# Designing a minibinder for an adhesin biosynthesis transcription regulatory protein

How does a small helical protein grip a surface that is part loop and part helix? On this target, an adhesin biosynthesis transcription regulatory protein, greasy side chains lie among charges and amides, so a binder must cover nonpolar surface while compensating polar groups for the water they lose.

Target sequence: MNYLVQGNESAARLELLLKLTKIESEDIKAALHDHLVRGFKASHAAHINNVQQQNFVRAYKKLNSIAQIVEQIKELDWAHFKKQI

Starting binder, 74 residues: SIFSKKDLKKAAKAEKETVKKAKKELPKYKGPPPKLIVFRNIMQKIIDKYGIPDDLANELRKRLSLILFILILQ

Computed backbone of the complex, before any changes:
């Protein structure tokens, strides 16, 4: 399941998610932005930023696993809020 | 005020029932993925299948995500 979907992310949300990773490559970060924020296809975003596809896919999978954890946290926060209303 | 005390109690009861129904429909943690995430994945598959150009796809993402957000959270 893709928790980060092409063109569906804000730059601010992507920046915060990246801070939770050890991804340091500026080219990989730019490729993720072009794909997830600007809505370019993954292969195009990787190519224009000089990122090998397998490196881009590994970075995406890592970021996606963190996004999944964030969704789980949001569900727990929502469950806690429901107990208080 | 043009509303009777009976009318106000009736409205308050209906409001409580609406809130109670909405609480039952809230997503569960550790359950299936959130409906918005599922919708985005389905939309991306359609975009890919029909070769929708990126500019049009981005416009669809903006407009349909707002509509679905409203419908899912109701």
């Amino acid at each position: 399941m893709n928790y980060l979907v092409q063109g569906n992310e804000s730059a601010a949300r992507l920046e915060l998610l990246l801070k939770l990773t050890k991804i340091e490559s500026e080219d990989i970060k730019a490729a993720l932005h072009d794909h997830l924020v600007r809505g370019f296809k993954a292969s195009h975003a990787a190519h224009i930023n000089n990122v090998q596809q397998q490196n881009f896919v590994r970075a995406y999978k890592k970021l996606n696993s963190i996004a999944q954890i964030v969704e789980q946290i949001k569900e727990l926060d929502w469950a806690h809020f429901k107990k208080q209303i | 005020s043009i509303f009777s005390k009976k009318d106000l109690k009736k409205a308050a009861k209906a409001e409580k029932e609406t809130v109670k129904k909405a609480k039952k429909e809230l997503p569960k943690y550790k359950g299936p993925p959130p409906k918005l995430i599922v919708f985005r994945n389905i939309m991306q598959k359609i975009i890919d299948k029909y070769g929708i150009p990126d500019d049009l796809a981005n416009e669809l993402r903006k407009r349909l995500s707002l509509i679905l957000f409203i419908l899912i959270l109701q």

All structures and outcomes here are computed rather than measured, with binding judged from predicted interfaces. Each step makes swaps in the best binder so far, called the parent.

## Step 1: A12V and P33F

Q: The starting binder has no reliable pose, so neither Ala12 in helix 1 nor Pro33 in helix 2 has assignable contacts. Are A12V and P33F likely to harm binding?

A: No, a large benefit is predicted, and this becomes the parent. Phe33 rests against target Met1 and Tyr3, while Val12 makes no lasting contact. That points to the new ring, though neither swap is tested alone.

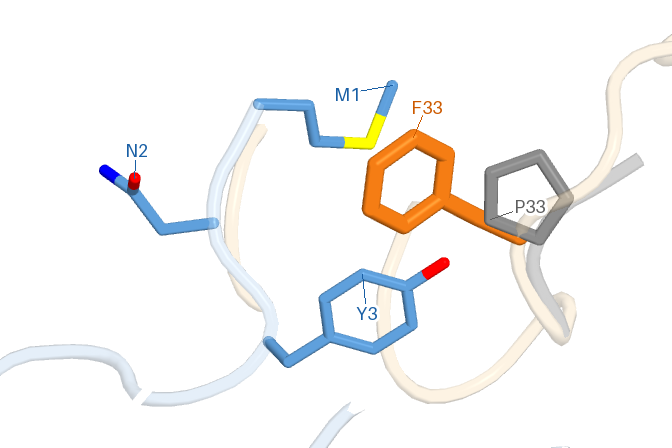
P33F beside target Met1, Asn2 and Tyr3, with the old side chain gray, the new one orange and target residues blue. These views use one predicted model apiece and draw its polar contacts as dashes; a bond that most other predictions lack is treated as absent in the text.

## Step 2: K35A

Q: Lys35, in binder helix 2, has no consistent target partner. Is K35A worth pursuing?

A: Yes, it is predicted to bind better and is kept. Ala35 has no partner either, but binder Phe33 moves from target Met1 and Tyr3 to Lys74, Glu75 and Trp78, and binder Pro34 leaves target Glu71. Perhaps the helix settles differently.

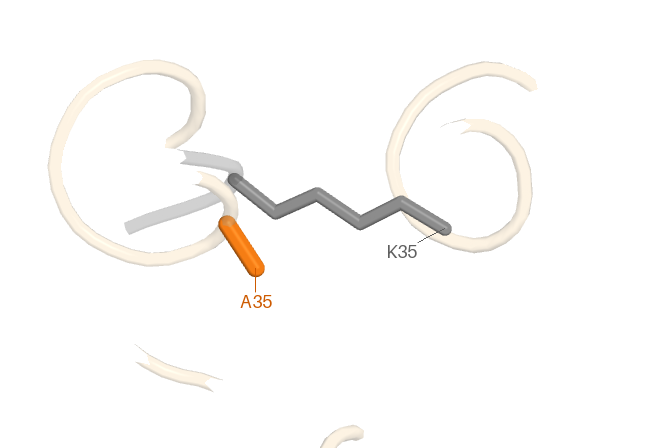
K35A, with no target residue near enough to draw.

## Step 3: D54E and R61M

Q: In helix 3, binder Asp54 lies against target Gly39 and Phe40, hydrogen-bonds to Gln6 and the Lys41 backbone, and salt-bridges to Lys41. Binder Arg61 touches target Gln6 and Gly7, bonding to the Gln6 backbone. Could D54E with R61M tighten the hold?

A: No, a far looser hold is predicted, with no dependable pose. Methionine cannot replace arginine's hydrogen bond, but this step alone cannot assign blame.

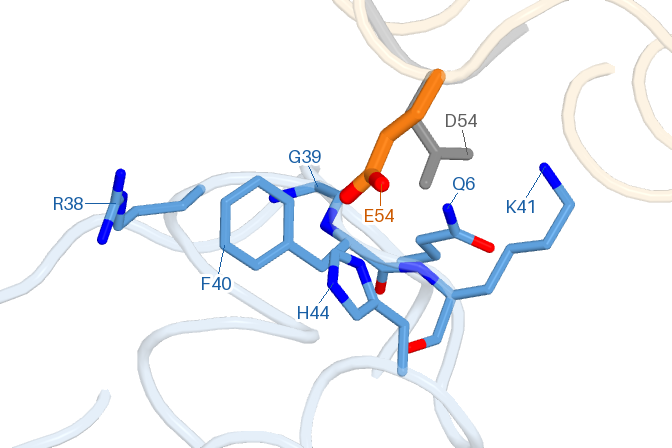
D54E laid onto the parent's pose, near target Gln6, Gly39, Phe40 and Lys41.

## Step 4: P32E, N41H and Q44S

Q: Along binder helix 2, Pro32 grazes target Trp78, Asn41 hydrogen-bonds to the target Asn2 backbone, and Gln44 touches target Val5 and bonds to Gln6. Are P32E, N41H and Q44S together neutral?

A: No, they are predicted to be highly detrimental. The pose becomes uncertain, possibly because the replacements cannot reproduce the amides' hydrogen bonds.

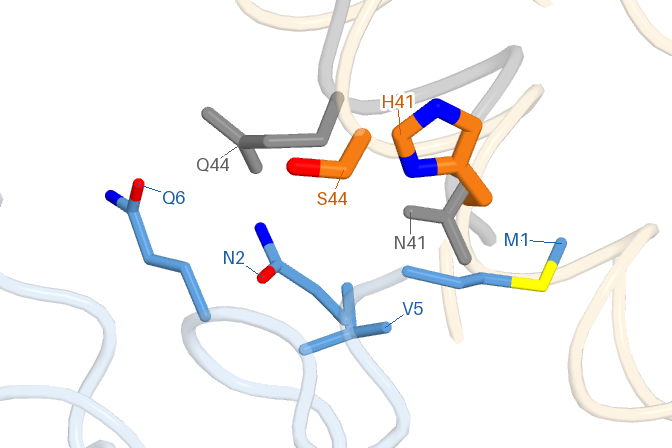
N41H and Q44S near target Asn2, Val5 and Gln6.

## Step 5: R61N

Q: Binder Arg61 reaches the backbone of target Gln6. Does R61N compromise binding?

A: Yes, predicted binding weakens. Asn61 only brushes target Gln6 and Asn8, and is probably too short to keep the hydrogen bond.

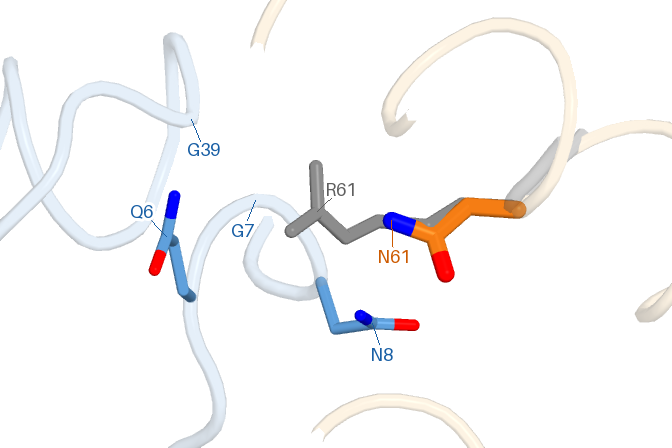
R61N near target Gln6, Gly7 and Asn8.

## Step 6: F33H and N41Y

Q: Binder Phe33 meets target Lys74, Glu75 and Trp78, while binder Asn41 bonds to target Asn2. Is the F33H, N41Y variant predicted to be the better binder?

A: No, it is predicted far worse and cannot be placed reliably. A more polar ring at 33 or extra bulk at 41 could be responsible.

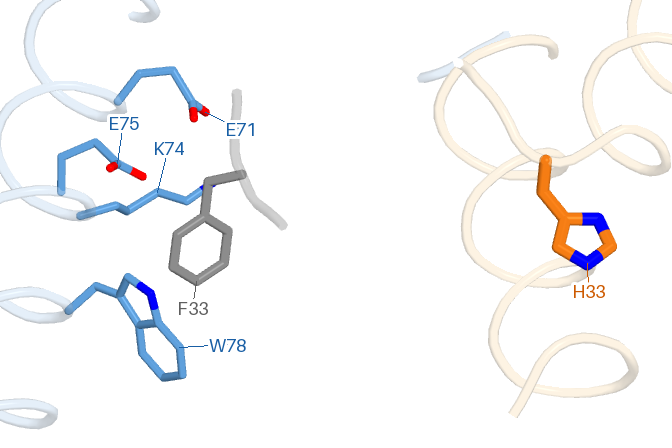
F33H laid onto the parent's pose, near target Lys74, Glu75 and Trp78.

## Step 7: R40A and D54L

Q: Binder Arg40, in helix 2, lies against target Val5 and Asn8, and binder Asp54 bonds to target Gln6 and Lys41. Are R40A and D54L likely to be harmful?

A: Yes, harm is predicted. Ala40 keeps only target Val5, Leu54 keeps only target Gly39 and Phe40, and binder Arg61 loses its packing against target Gln6. The missing polar bonds plausibly contribute.

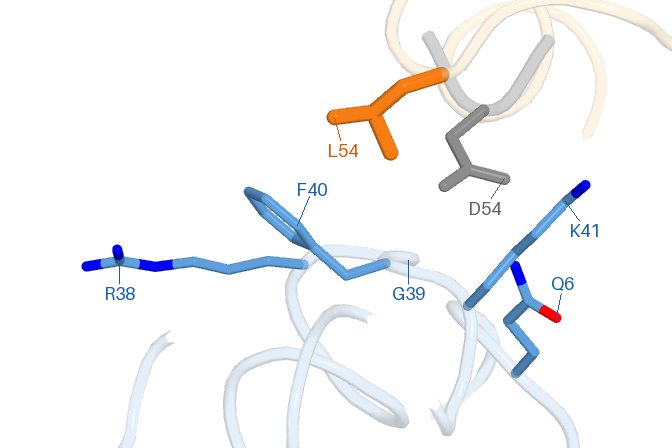
D54L near target Gln6, Gly39, Phe40 and Lys41.

## Step 8: I37M

Q: Binder Ile37, in helix 2, nestles against target Met1, Tyr3 and Glu71. Is I37M worth pursuing?

A: Not for binding, which is predicted to be about unchanged, so the parent stays. Met37 touches the same residues, suggesting that either greasy side chain fits.

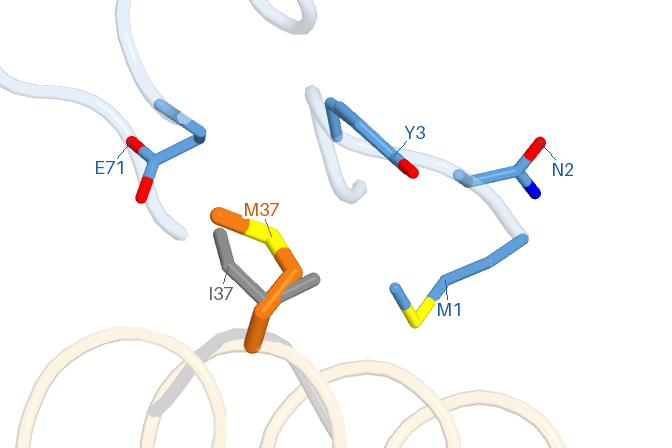
I37M near target Met1, Tyr3 and Glu71.

## Step 9: F33D

Q: Binder Phe33 leans on target Lys74, Glu75 and Trp78. Could F33D give a tighter hold?

A: No, the modelled hold is much looser, and no convincing pose emerges. Aspartate removes the ring and probably puts negative charge near target Glu71 and Glu75.

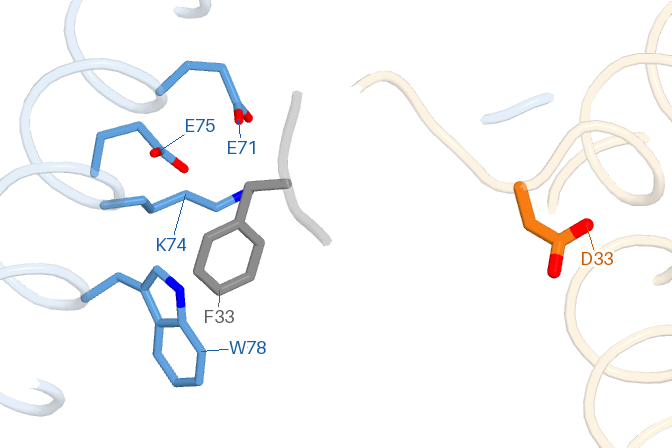
F33D laid onto the parent's pose, near target Glu71, Lys74, Glu75 and Trp78.

## Step 10: D54E

Q: Binder Asp54 links target Gln6 with the loop around Lys41. Is D54E alone neutral?

A: Yes, it is predicted to be roughly neutral and is not kept. Glu54 loses the Gln6 bond and the salt bridge, but still touches target Phe40, bonds to the Lys41 backbone and gains a bond to His44, which may compensate. This makes R61M the likelier culprit in step 3.

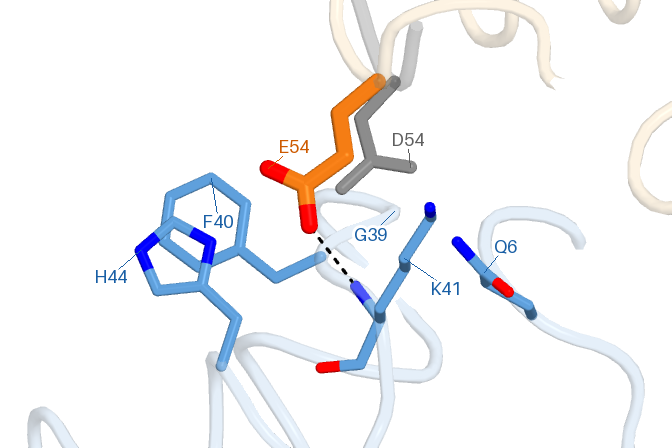
D54E near target Phe40, Lys41 and His44.

## Step 11: I37H and I52Q

Q: Binder Ile37 touches target Met1, Tyr3 and Glu71, while Ile52, in a binder loop, skims target Lys41. Do I37H and I52Q compromise binding?

A: Yes, severely in the prediction, which finds no trustworthy pose. A polar ring may suit position 37 poorly, though I52Q could also matter.

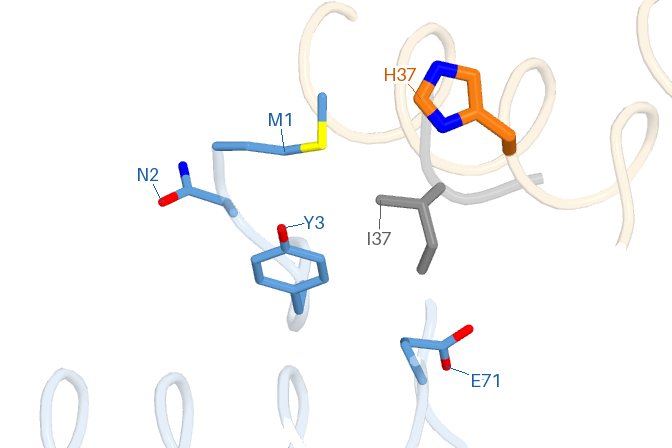
I37H laid onto the parent's pose, near target Met1, Tyr3 and Glu71.

## Step 12: F33I

Q: Binder Phe33 spans target Lys74, Glu75 and Trp78. Is the F33I variant predicted to be the better binder?

A: No, it is predicted far worse. Ile33 keeps target Lys74 and Glu75 but misses Trp78, so greasiness without the ring's reach seems insufficient.

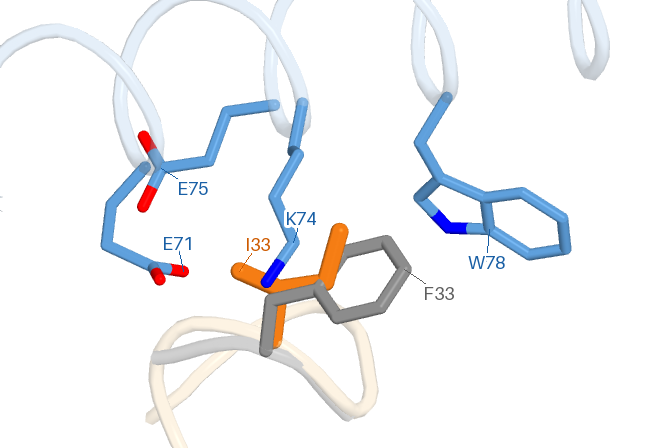
F33I near target Lys74, Glu75 and Trp78.

## Step 13: F33Q

Q: Binder Phe33 has charged target neighbours, Lys74 and Glu75, besides Trp78. Is F33Q likely to be harmful?

A: Yes, great harm is predicted. Gln33 retains only target Lys74, and its flexible amide presumably covers this patch poorly.

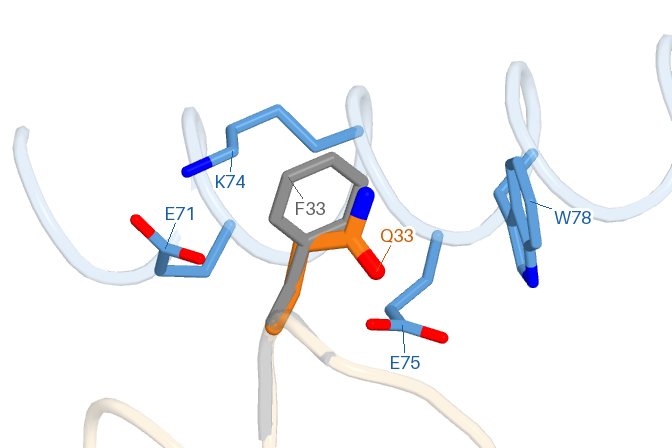
F33Q near target Lys74, Glu75 and Trp78.

## Step 14: P34K

Q: Binder Pro34, in helix 2, makes glancing contact with target Glu75. Is P34K worth pursuing?

A: Yes, it is predicted to bind better and becomes the parent. Lys34 rests against target Met1, probably using its long hydrocarbon stem.

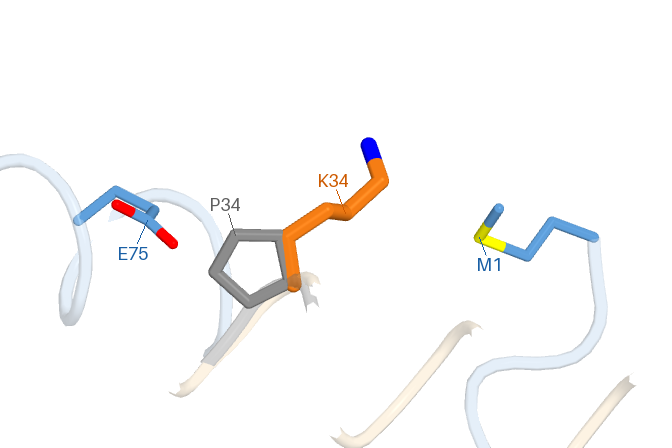
P34K near target Met1 and Glu75.

## Step 15: R40Y, M43I and R61Y

Q: In the binder, Arg40 touches target Val5 and Asn8, nearby Met43 grazes target Asn8, and Arg61 bonds to target Gln6. Could R40Y, M43I and R61Y tighten the hold?

A: No, a far looser hold is expected, without a settled pose. Losing both arginines may matter, but the effects are entangled.

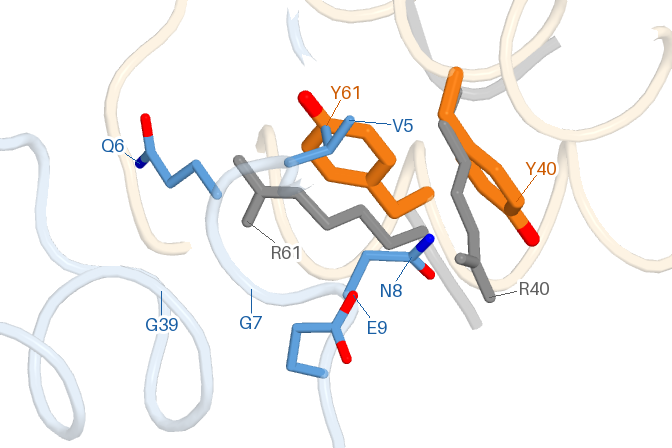
R61Y and R40Y near target Val5, Gln6, Asn8 and Glu9.

## Step 16: R40Y

Q: Binder Arg40 runs alongside target Val5 and Asn8. Is R40Y alone neutral?

A: No, it is predicted to be strongly detrimental. Tyr40 keeps both partners, and binder Pro32 even settles against target Trp78, so the contacts do not explain the loss.

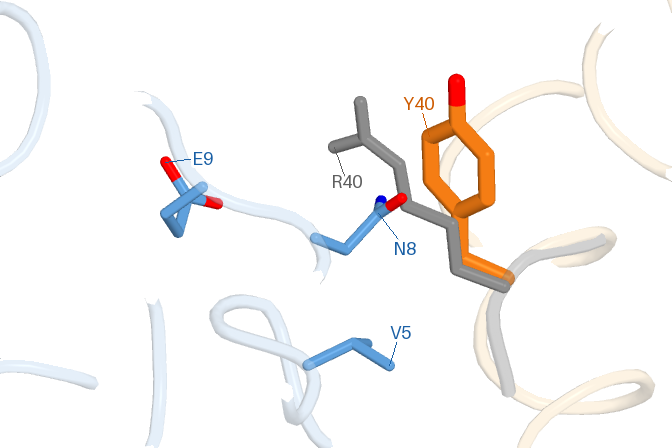
R40Y near target Val5, Asn8 and Glu9.

## Step 17: F33P, I37V and N41H

Q: Binder Phe33, Ile37 and Asn41 meet the target around Trp78, Tyr3 and Asn2, respectively. Do F33P, I37V and N41H compromise binding?

A: Yes, predicted binding falls sharply and the placement becomes unreliable. Earlier steps suggest that losing the ring could suffice, although all three may contribute.

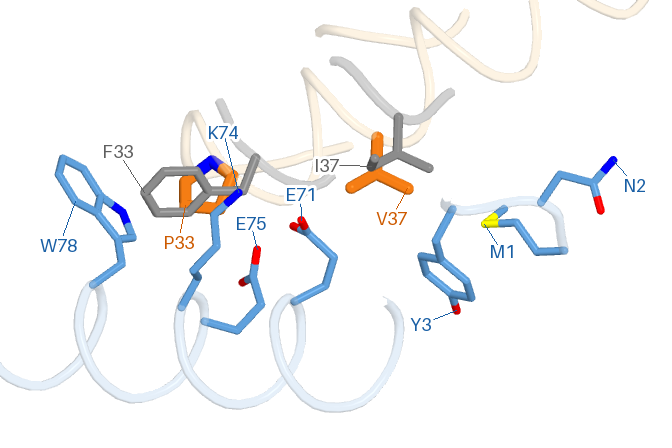
F33P and I37V near target Met1, Tyr3, Glu71 and Trp78.

## Step 18: F33Y and Q44N

Q: Binder Phe33 covers the target's Trp78 patch, and binder Gln44 touches target Val5 and bonds to Gln6. Is the F33Y, Q44N variant predicted to bind better?

A: No, it is predicted far worse. Tyr33 keeps the ring's partners, while Asn44 reaches only target Val5. The lost hydrogen bond, the added hydroxyl or both could be responsible.

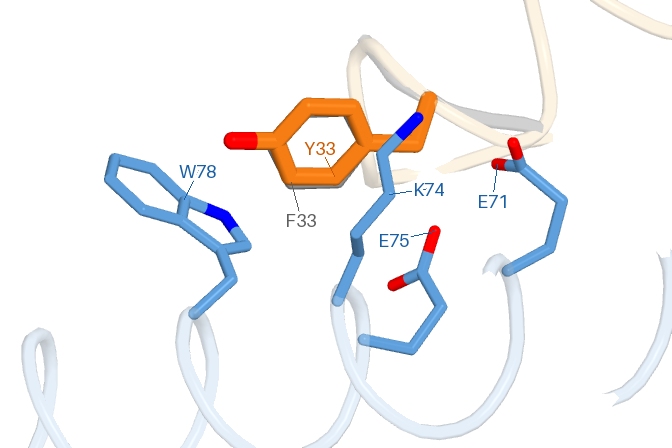
F33Y near target Lys74, Glu75 and Trp78.

## Step 19: L36K, L66R and L68G

Q: Binder Leu36 in helix 2, and Leu66 and Leu68 in helix 3, lack persistent target contacts. Are L36K, L66R and L68G likely to be harmful?

A: No, a benefit is predicted, and all three are kept. None engages the target consistently, but binder Arg40 gains a hydrogen bond to target Asn8 and a salt bridge with Glu9. The effect appears indirect, and no single swap can be credited.

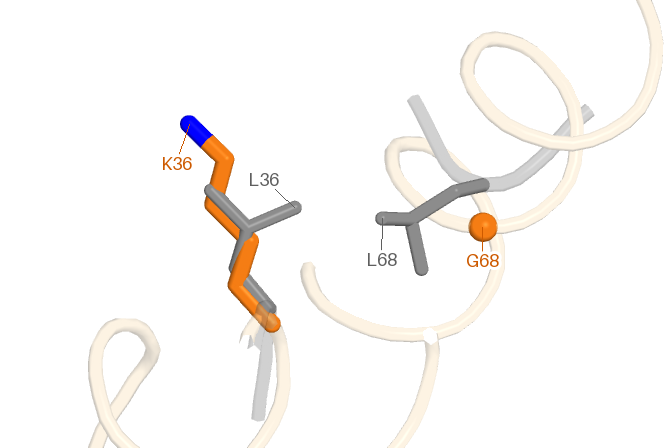
L36K and L68G, with no target residue near enough to draw.

## What this target wants

The best design carries A12V, P33F, P34K, K35A, L36K, L66R and L68G. It has a confidently modelled interface and is predicted to bind far better than the start.

Final sequence: SIFSKKDLKKAVKAEKETVKKAKKELPKYKGPFKAKIVFRNIMQKIIDKYGIPDDLANELRKRLSRIGFILILQ

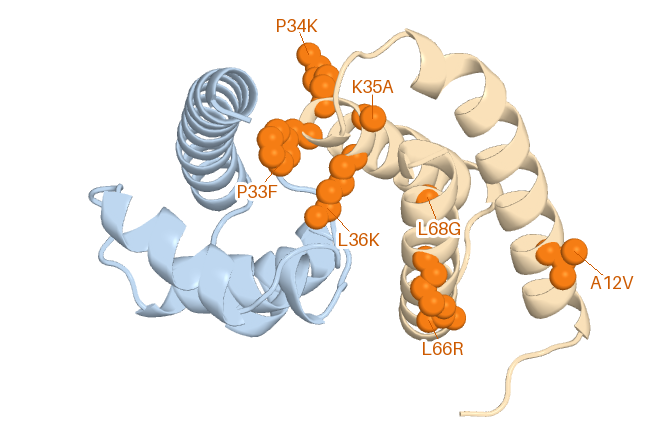
The final complex, with the target pale blue, the binder pale orange and side chains changed from the start as orange spheres.

On binder helix 2, the predictions favor phenylalanine at 33 against target Lys74, Glu75 and Trp78, lysine at 34 against target Met1, and isoleucine or methionine at 37 against target Met1, Tyr3 and Glu71. Polar side chains follow, with Arg40 bonding to target Asn8 and Glu9, Asn41 to the target Asn2 backbone, and Gln44 to target Gln6, although those two amides are never changed alone.

On binder helix 3, they favor either acid at 54 near target Lys41 and arginine at 61 to reach the target Gln6 backbone. Binder Asn58, never varied, bonds to the target Arg38 backbone.

Swaps outside the interface can improve predicted binding. Within it, the predictions argue against giving up the ring at 33, placing tyrosine at 40, or shortening 61 to asparagine.